Engineer: The binder covers a surface of strands and adjoining loops on a YtkA-like domain-containing protein from Paenibacillus.

The target sequence is: MPQPIEVKLTVTPTSVKVNEKMSFEAKVTQGGSNVDQAQEVTFEFWKDGSEKHSKVTVTSAGDGKYVMVKSFSEAGSYHVISHVTADSQHSMPSAVFDVK

The starting design, a 93-residue minibinder, is: NAISNLYFAFYNFRKESADEGVLVIQVEYYLSVAEKAIKDKSISKSLRKKIKKLYKLMKKLYKKVKKGASEKKIKKQKKKIYKAFDKIEKALQ

The predicted pose of the binder on its target:
Amino acid sequence: MPQPIEVKLTVTPTSVKVNEKMSFEAKVTQGGSNVDQAQEVTFEFWKDGSEKHSKVTVTSAGDGKYVMVKSFSEAGSYHVISHVTADSQHSMPSAVFDVK
Amino acid sequence: NAISNLYFAFYNFRKESADEGVLVIQVEYYLSVAEKAIKDKSISKSLRKKIKKLYKLMKKLYKKVKKGASEKKIKKQKKKIYKAFDKIEKALQ
């Protein structure tokens, strides 16, 4: 069986003030090695209850890390999904965060 | 291939903690992966039967999530899915 990709989604911080920057990182590894050639890393995010979903596709920042830095003008609870395709495998770790 | 995609999708599904707000999106993907794997003509009848059971359990989860079922009911359904995947995982070794 081929090695599964591993994706760790980190949101820093998980609670932030309106219009303050926050960081979203998908760390992609396979068999303990960093993966910088993911076929796609797309962050999909939205405010809880909203039908409006935003998507941002990023390329590697090195060391298997795929990063989005963003701020939000509306207070509320939010969802983020990292859509990662690497080695033709797909992984979708998700998280919640707050904007106050 | 469809079977590899199924394996890795459900490997990640088991490991991922998803909040209820995103679970619908994830389950739709997992249903599509299972459906494609069922149609794979190269697998044994025994393996296909196991994947069909997994698919049916995923459809039940999808319905529960769409109806706003409680966290306890969703966790219970997920445990049934994990058990069905364990049997598939054993069959693939």

How do the two meet?

Analyst: The binder's first helix lies against the target's N-terminal stretch, the loop after it runs along target M92 to V96, and the second helix covers target W46, I81 and M92. None of these binders has been made or assayed, so structures and outcomes alike are predictions. Each variant builds on the best so far, the working design.

Engineer: Take N5Q in the first helix, A18S in the loop and V22S in the second helix. N5 and A18 only graze target S88 and S94, respectively, while V22 rests against target W46, H79, I81 and S94. What happens?

Analyst: The variant ranks better and becomes the working design. S22 keeps only target I81, Q5 has no lasting contact, S18 still grazes target S94, and binder Y30 loosens from target M92. However, binder S17 and D19 gain hydrogen bonds to target S94. A smaller residue at 22 may let the loop settle against that strand, though no mutation is isolated.

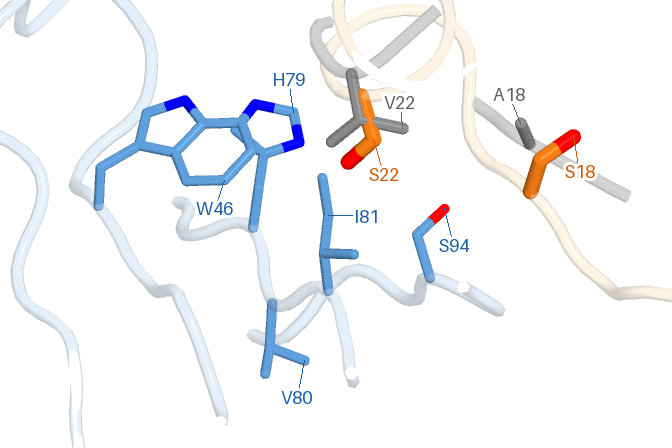
V22S and A18S near target W46, H79, I81 and S94, with old side chains gray, new ones orange and target residues blue. Only one of the repeated predictions is pictured each time, with dashes for its possible hydrogen bonds; some don't hold up in repeat predictions, and the text doesn't count them.

Engineer: What about S17E with Y30R? S17, in the loop, hydrogen-bonds to the backbone of target S94, and Y30, in the second helix, brushes target M92.

Analyst: Predicted affinity increases greatly, and both are carried forward. E17 keeps the backbone pairing with target S94 and adds a salt bridge to target K8, while R30 lies against target M92. Charge pairing and arginine's long aliphatic stem could both contribute.

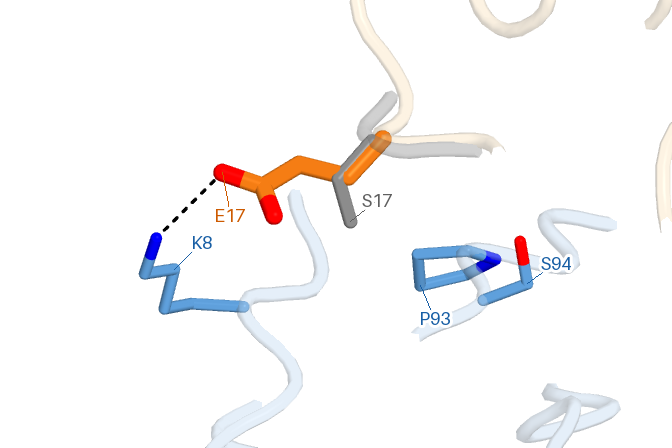
S17E beside target K8, P93 and S94.

Engineer: I25, in the second helix, sits against target W46 and I81. How does I25D fare?

Analyst: It ranks far worse, with no reliable bound arrangement. A carboxylate probably pays heavily for losing water against that nonpolar patch.

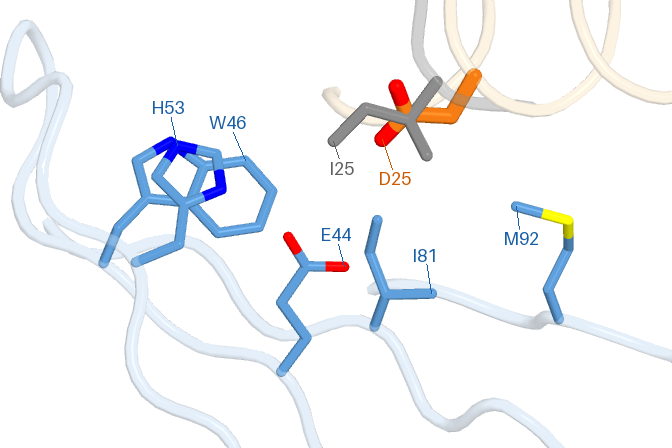
I25D among target E44, W46 and I81.

Engineer: And D19L? This loop aspartate hydrogen-bonds to target H79 and S94 and touches target V96.

Analyst: The predicted effect is negative, so D19 stays. Leucine contacts target A95 but loses those bonds, and the salt bridge to target K8 goes too. Despite some new contacts from the helices, the loop seems to need its polar anchor.

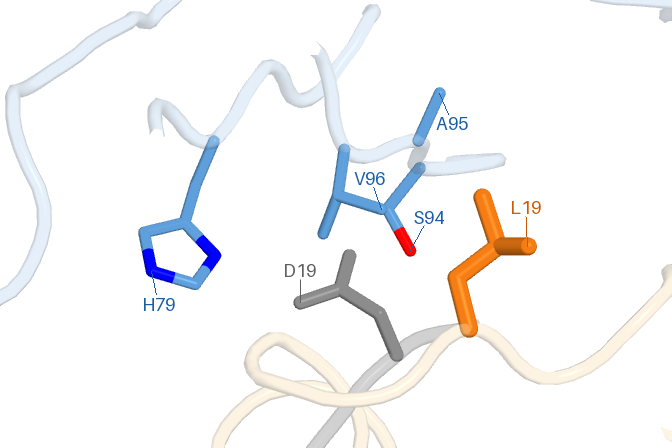
D19L with target H79, S94, A95 and V96.

Engineer: Suppose the loop takes E17N, S18A and G21P. E17 pairs with target K8 and S94, S18 skims target S94, and G21 lightly touches target W46 and H79.

Analyst: That is expected to hurt badly, and the binder cannot be placed with confidence. Asparagine removes a charge and proline may distort the turn, but their effects cannot be separated.

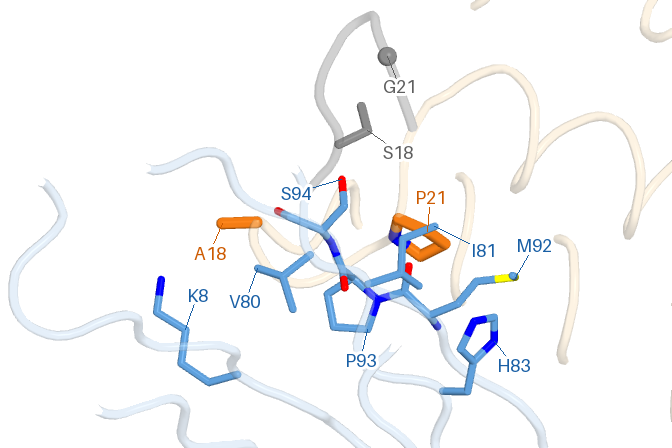
G21P and S18A laid onto the working design's pose, near target I81, M92 and S94.

Engineer: Loop residue E16 hydrogen-bonds to the backbone of target M92 and leans on target M92 and P93. What does E16H do?

Analyst: Predicted affinity is about unchanged, and the working design keeps E16. Histidine retains target P93. Binder E17 loses its bonds to target K8 and S94, while binder Y11 and S22 gain hydrogen bonds to target E6 and S94, respectively. The gains may offset the losses.

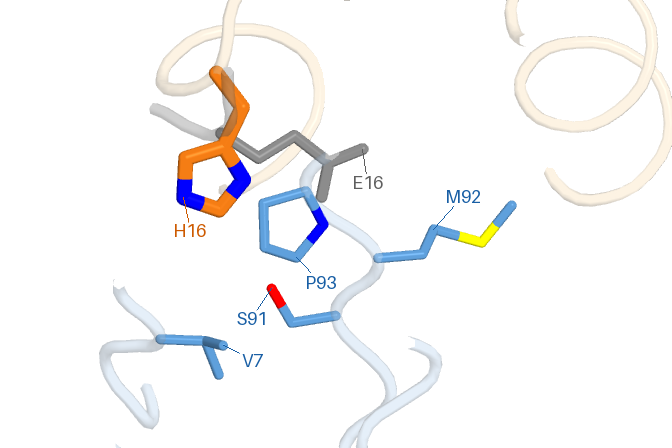
E16H beside target S91, M92 and P93.

Engineer: How about E16R at that same site, together with S4A? S4, in the first helix, just reaches target M1.

Analyst: The pair ranks far worse and yields no dependable complex. Since S4 contributes so little contact, the charge reversal is the likelier cause, though that is an inference.

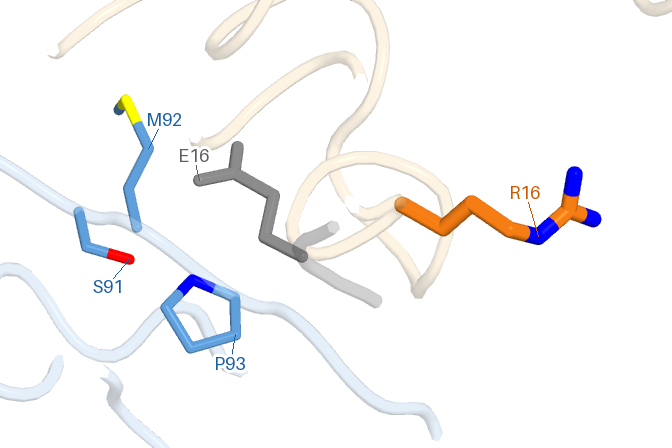
E16R overlaid on the working design's pose, by target S91, M92 and P93.

Engineer: Consider F8H, S22N and I25S. F8, in the first helix, nestles against target P2, P4 and Q89. S22 touches target I81, and I25 covers target W46 and I81.

Analyst: Predicted affinity decreases sharply, leaving the binder's placement uncertain. Both helices trade a hydrophobic contact for a more polar residue, which plausibly weakens two anchors at once.

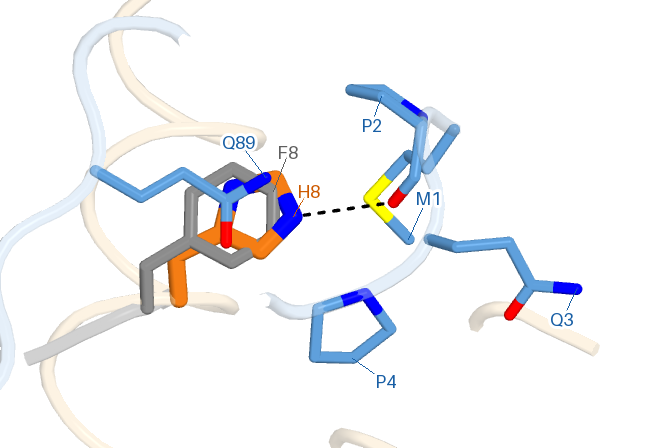
F8H near target P2, P4 and Q89.

Engineer: What of S18A, I25N and A34L? S18 grazes target S94, I25 lies on target W46 and I81, and A34, in the second helix, has no consistent partner.

Analyst: The predicted effect is strongly negative, with no trustworthy pose. The mutations are confounded, but alongside I25D this suggests that even an uncharged polar residue suits position 25 poorly.

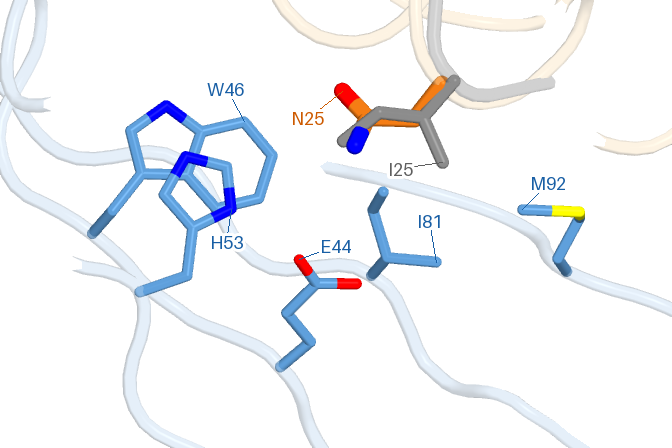
I25N facing target W46, I81 and M92.

Engineer: R30 rests on target M92. What comes of R30I?

Analyst: It ranks far worse. Isoleucine makes no stable target contact, binder E16 loses its hold on target M92, and the salt bridge to target K8 disappears. A short, branched side chain may lack the reach needed here, however hydrophobic it is.

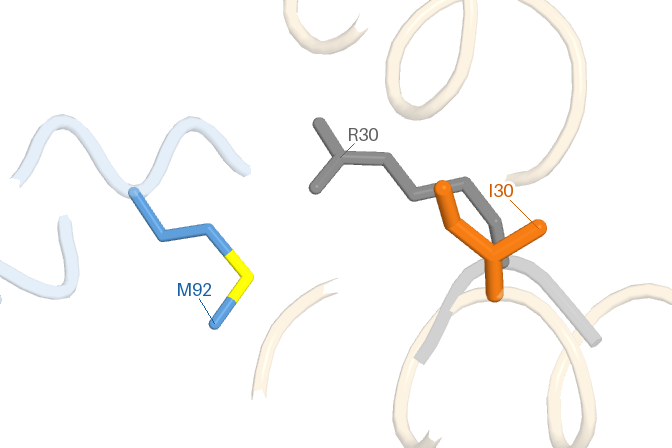
R30I with target M92.

Engineer: And E16K alone, replacing the glutamate against target M92 and P93?

Analyst: It is expected to hurt greatly, and no convincing complex emerges. With histidine tolerated and the arginine variant faring badly, a long, positively charged side chain looks like the problem. The contacts do not show why.

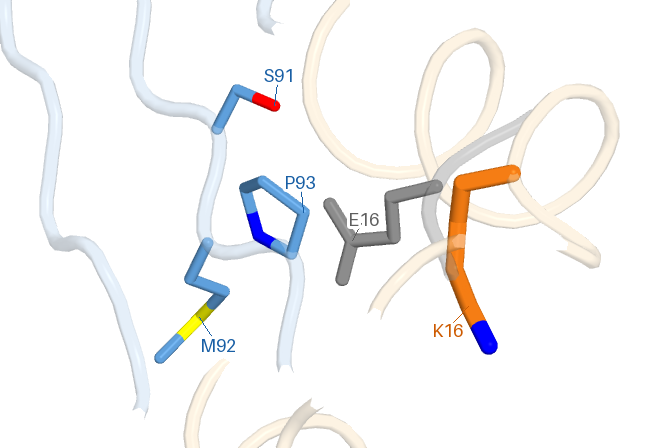
E16K superimposed on the working design's pose, near target S91, M92 and P93.

Engineer: What does F8K do where the ring meets target P2, P4 and Q89?

Analyst: Predicted affinity decreases steeply, and the binding mode is unresolved. Prolines stack well with aromatic rings, and a flexible, charged lysine is probably a poor substitute.

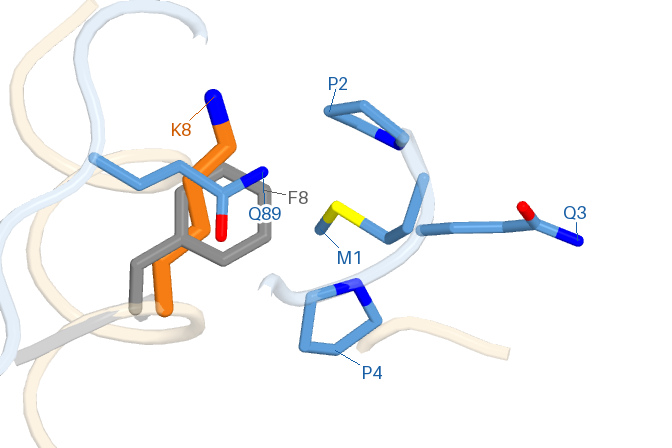
F8K beside target P2, P4 and Q89.

Engineer: Y29, in the second helix, lies against target H90 and M92. How does Y29S compare?

Analyst: It ranks better and joins the working design. Serine keeps the contact with target M92 and gives up target H90. The ring appears dispensable, although the contacts do not explain the gain.

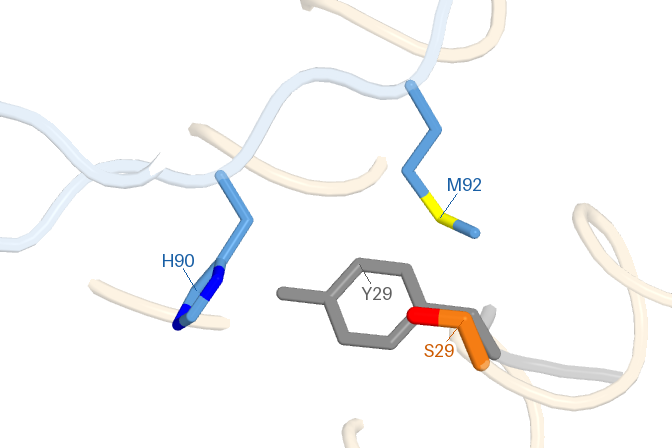
Y29S with target H90 and M92.

Engineer: Now take E17L and D19P. E17 bonds to target K8 and S94, and D19 to target H79 and S94.

Analyst: The predicted effect is very negative, without a credible docked structure. Leucine cannot form a salt bridge, and proline has neither a carboxylate nor a backbone amide hydrogen, so the loop's polar network probably unravels.

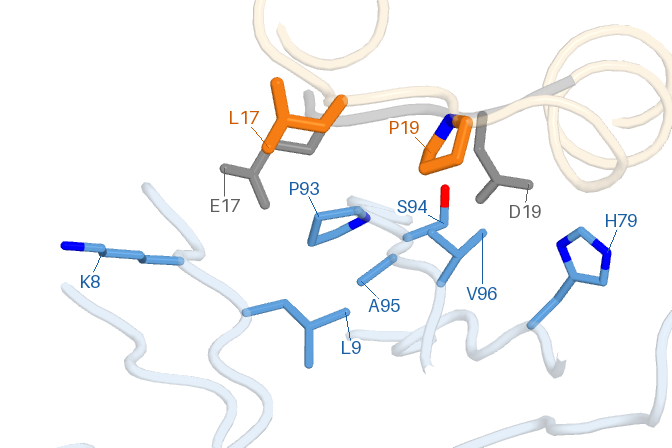
D19P and E17L near target K8, H79, S94 and V96.

Engineer: What if E16F accompanies I25K? The old residues contact target M92 and P93, and target W46 and I81, respectively.

Analyst: This variant ranks far worse and has no well-defined pose. A charge on the nonpolar patch fits the earlier losses at position 25, so phenylalanine at 16 cannot be judged separately.

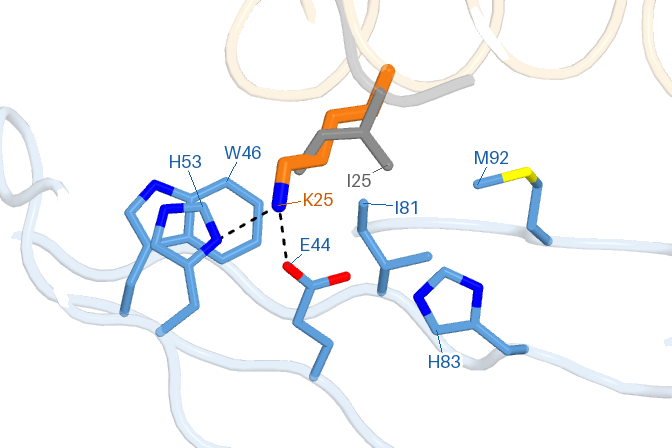
I25K among target E44, W46 and I81.

Engineer: In the current working design, F8 touches target M1 as well as P2, P4 and Q89. What about F8N?

Analyst: It is expected to hurt substantially. Asparagine retains only target Q89, apparently being too small and polar to cover the methionine and prolines.

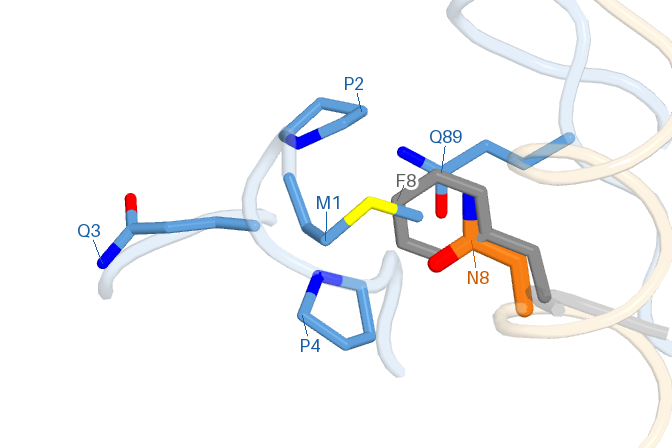
F8N with target M1, P2, P4 and Q89.

Engineer: How do Y11F, N12L and S18Y fare? In the first helix, Y11 rests on target P4, and N12 touches target S91 and hydrogen-bonds to the backbone of target H90. S18 brushes target S94.

Analyst: Predicted affinity decreases. F11 and L12 preserve the packing, but the bond to target H90 is gone, and Y18 only skims target M92, P93 and S94. The loop's contacts also shift, losing the salt bridge to target K8. Those polar losses may outweigh new hydrogen bonds to target S91 and S94.

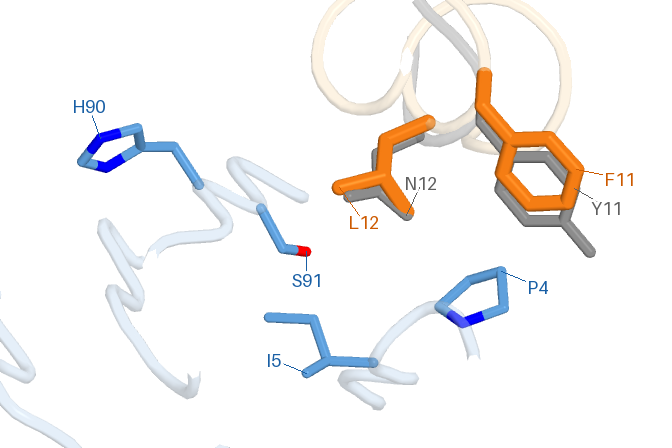
N12L and Y11F near target P4, H90 and S91.

Engineer: And F8M, N12I and E17D? F8 covers the target's N-terminal patch, N12 meets target H90 and S91, and E17 pairs with target K8 and S94.

Analyst: Together they rank far worse, with no reliable placement. Losing the ring, removing the amide or shortening the acid could each be responsible.

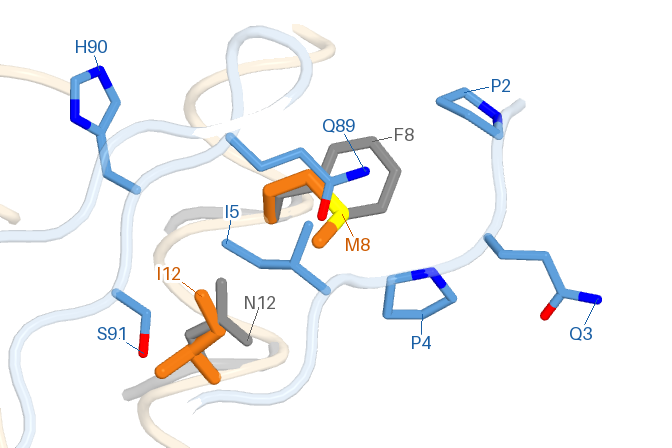
F8M and N12I laid onto the working design's pose, by target P2, P4, H90 and S91.

Engineer: What happens with F8L, S18A and R30I? F8 contacts target M1, P2, P4 and Q89, S18 grazes target S94, and R30 leans on target M92.

Analyst: The predicted effect is severely negative, and the complex is uncertain. R30I alone already ranks far worse, so this says little about leucine at 8.

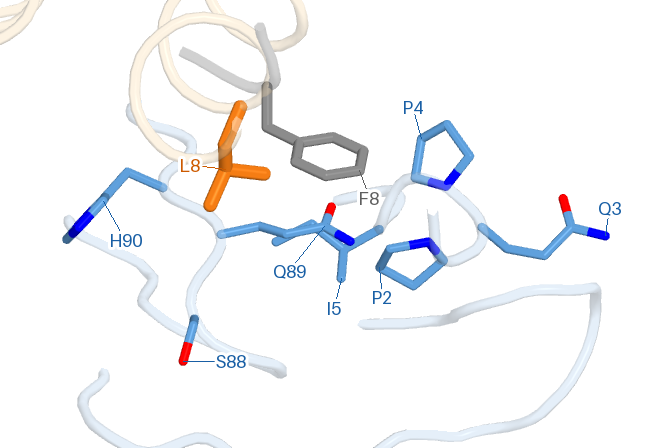
F8L overlaid on the working design's pose, near target P2, P4 and Q89.

Engineer: Which design comes out best overall?

Analyst: The one carrying N5Q, S17E, A18S, V22S, Y29S and Y30R. It ranks far better than the start, and its interface is predicted with confidence.

Its sequence is: NAISQLYFAFYNFRKEESDEGSLVIQVESRLSVAEKAIKDKSISKSLRKKIKKLYKLMKKLYKKVKKGASEKKIKKQKKKIYKAFDKIEKALQ

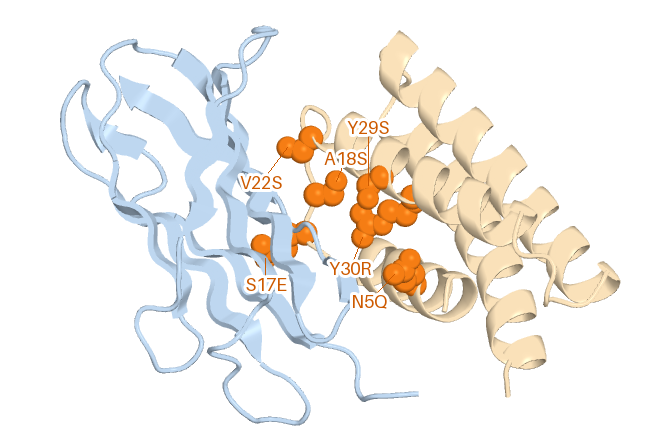
The final complex, with the target pale blue, the binder pale orange and side chains that differ from the start as orange spheres.

Engineer: So what does this target want from a binder?

Analyst: The predictions favor two hydrophobic anchors: phenylalanine at binder position 8, over the target's N-terminal methionine and prolines, and isoleucine at 25, on target W46 and I81. Between them they favor polar partners, with binder N12 bonding to target H90, binder E17 to target K8 and S94, and binder D19 to target H79 and S94. Small serines suit binder positions 22 and 29, a long arginine suits 30 beside target M92, and 16 accepts glutamate or histidine.

They disfavor polar or charged replacements at either anchor, lysine and probably arginine at 16, leucine at 19 and isoleucine at 30. Loop prolines also look risky, although they appear only alongside other mutations.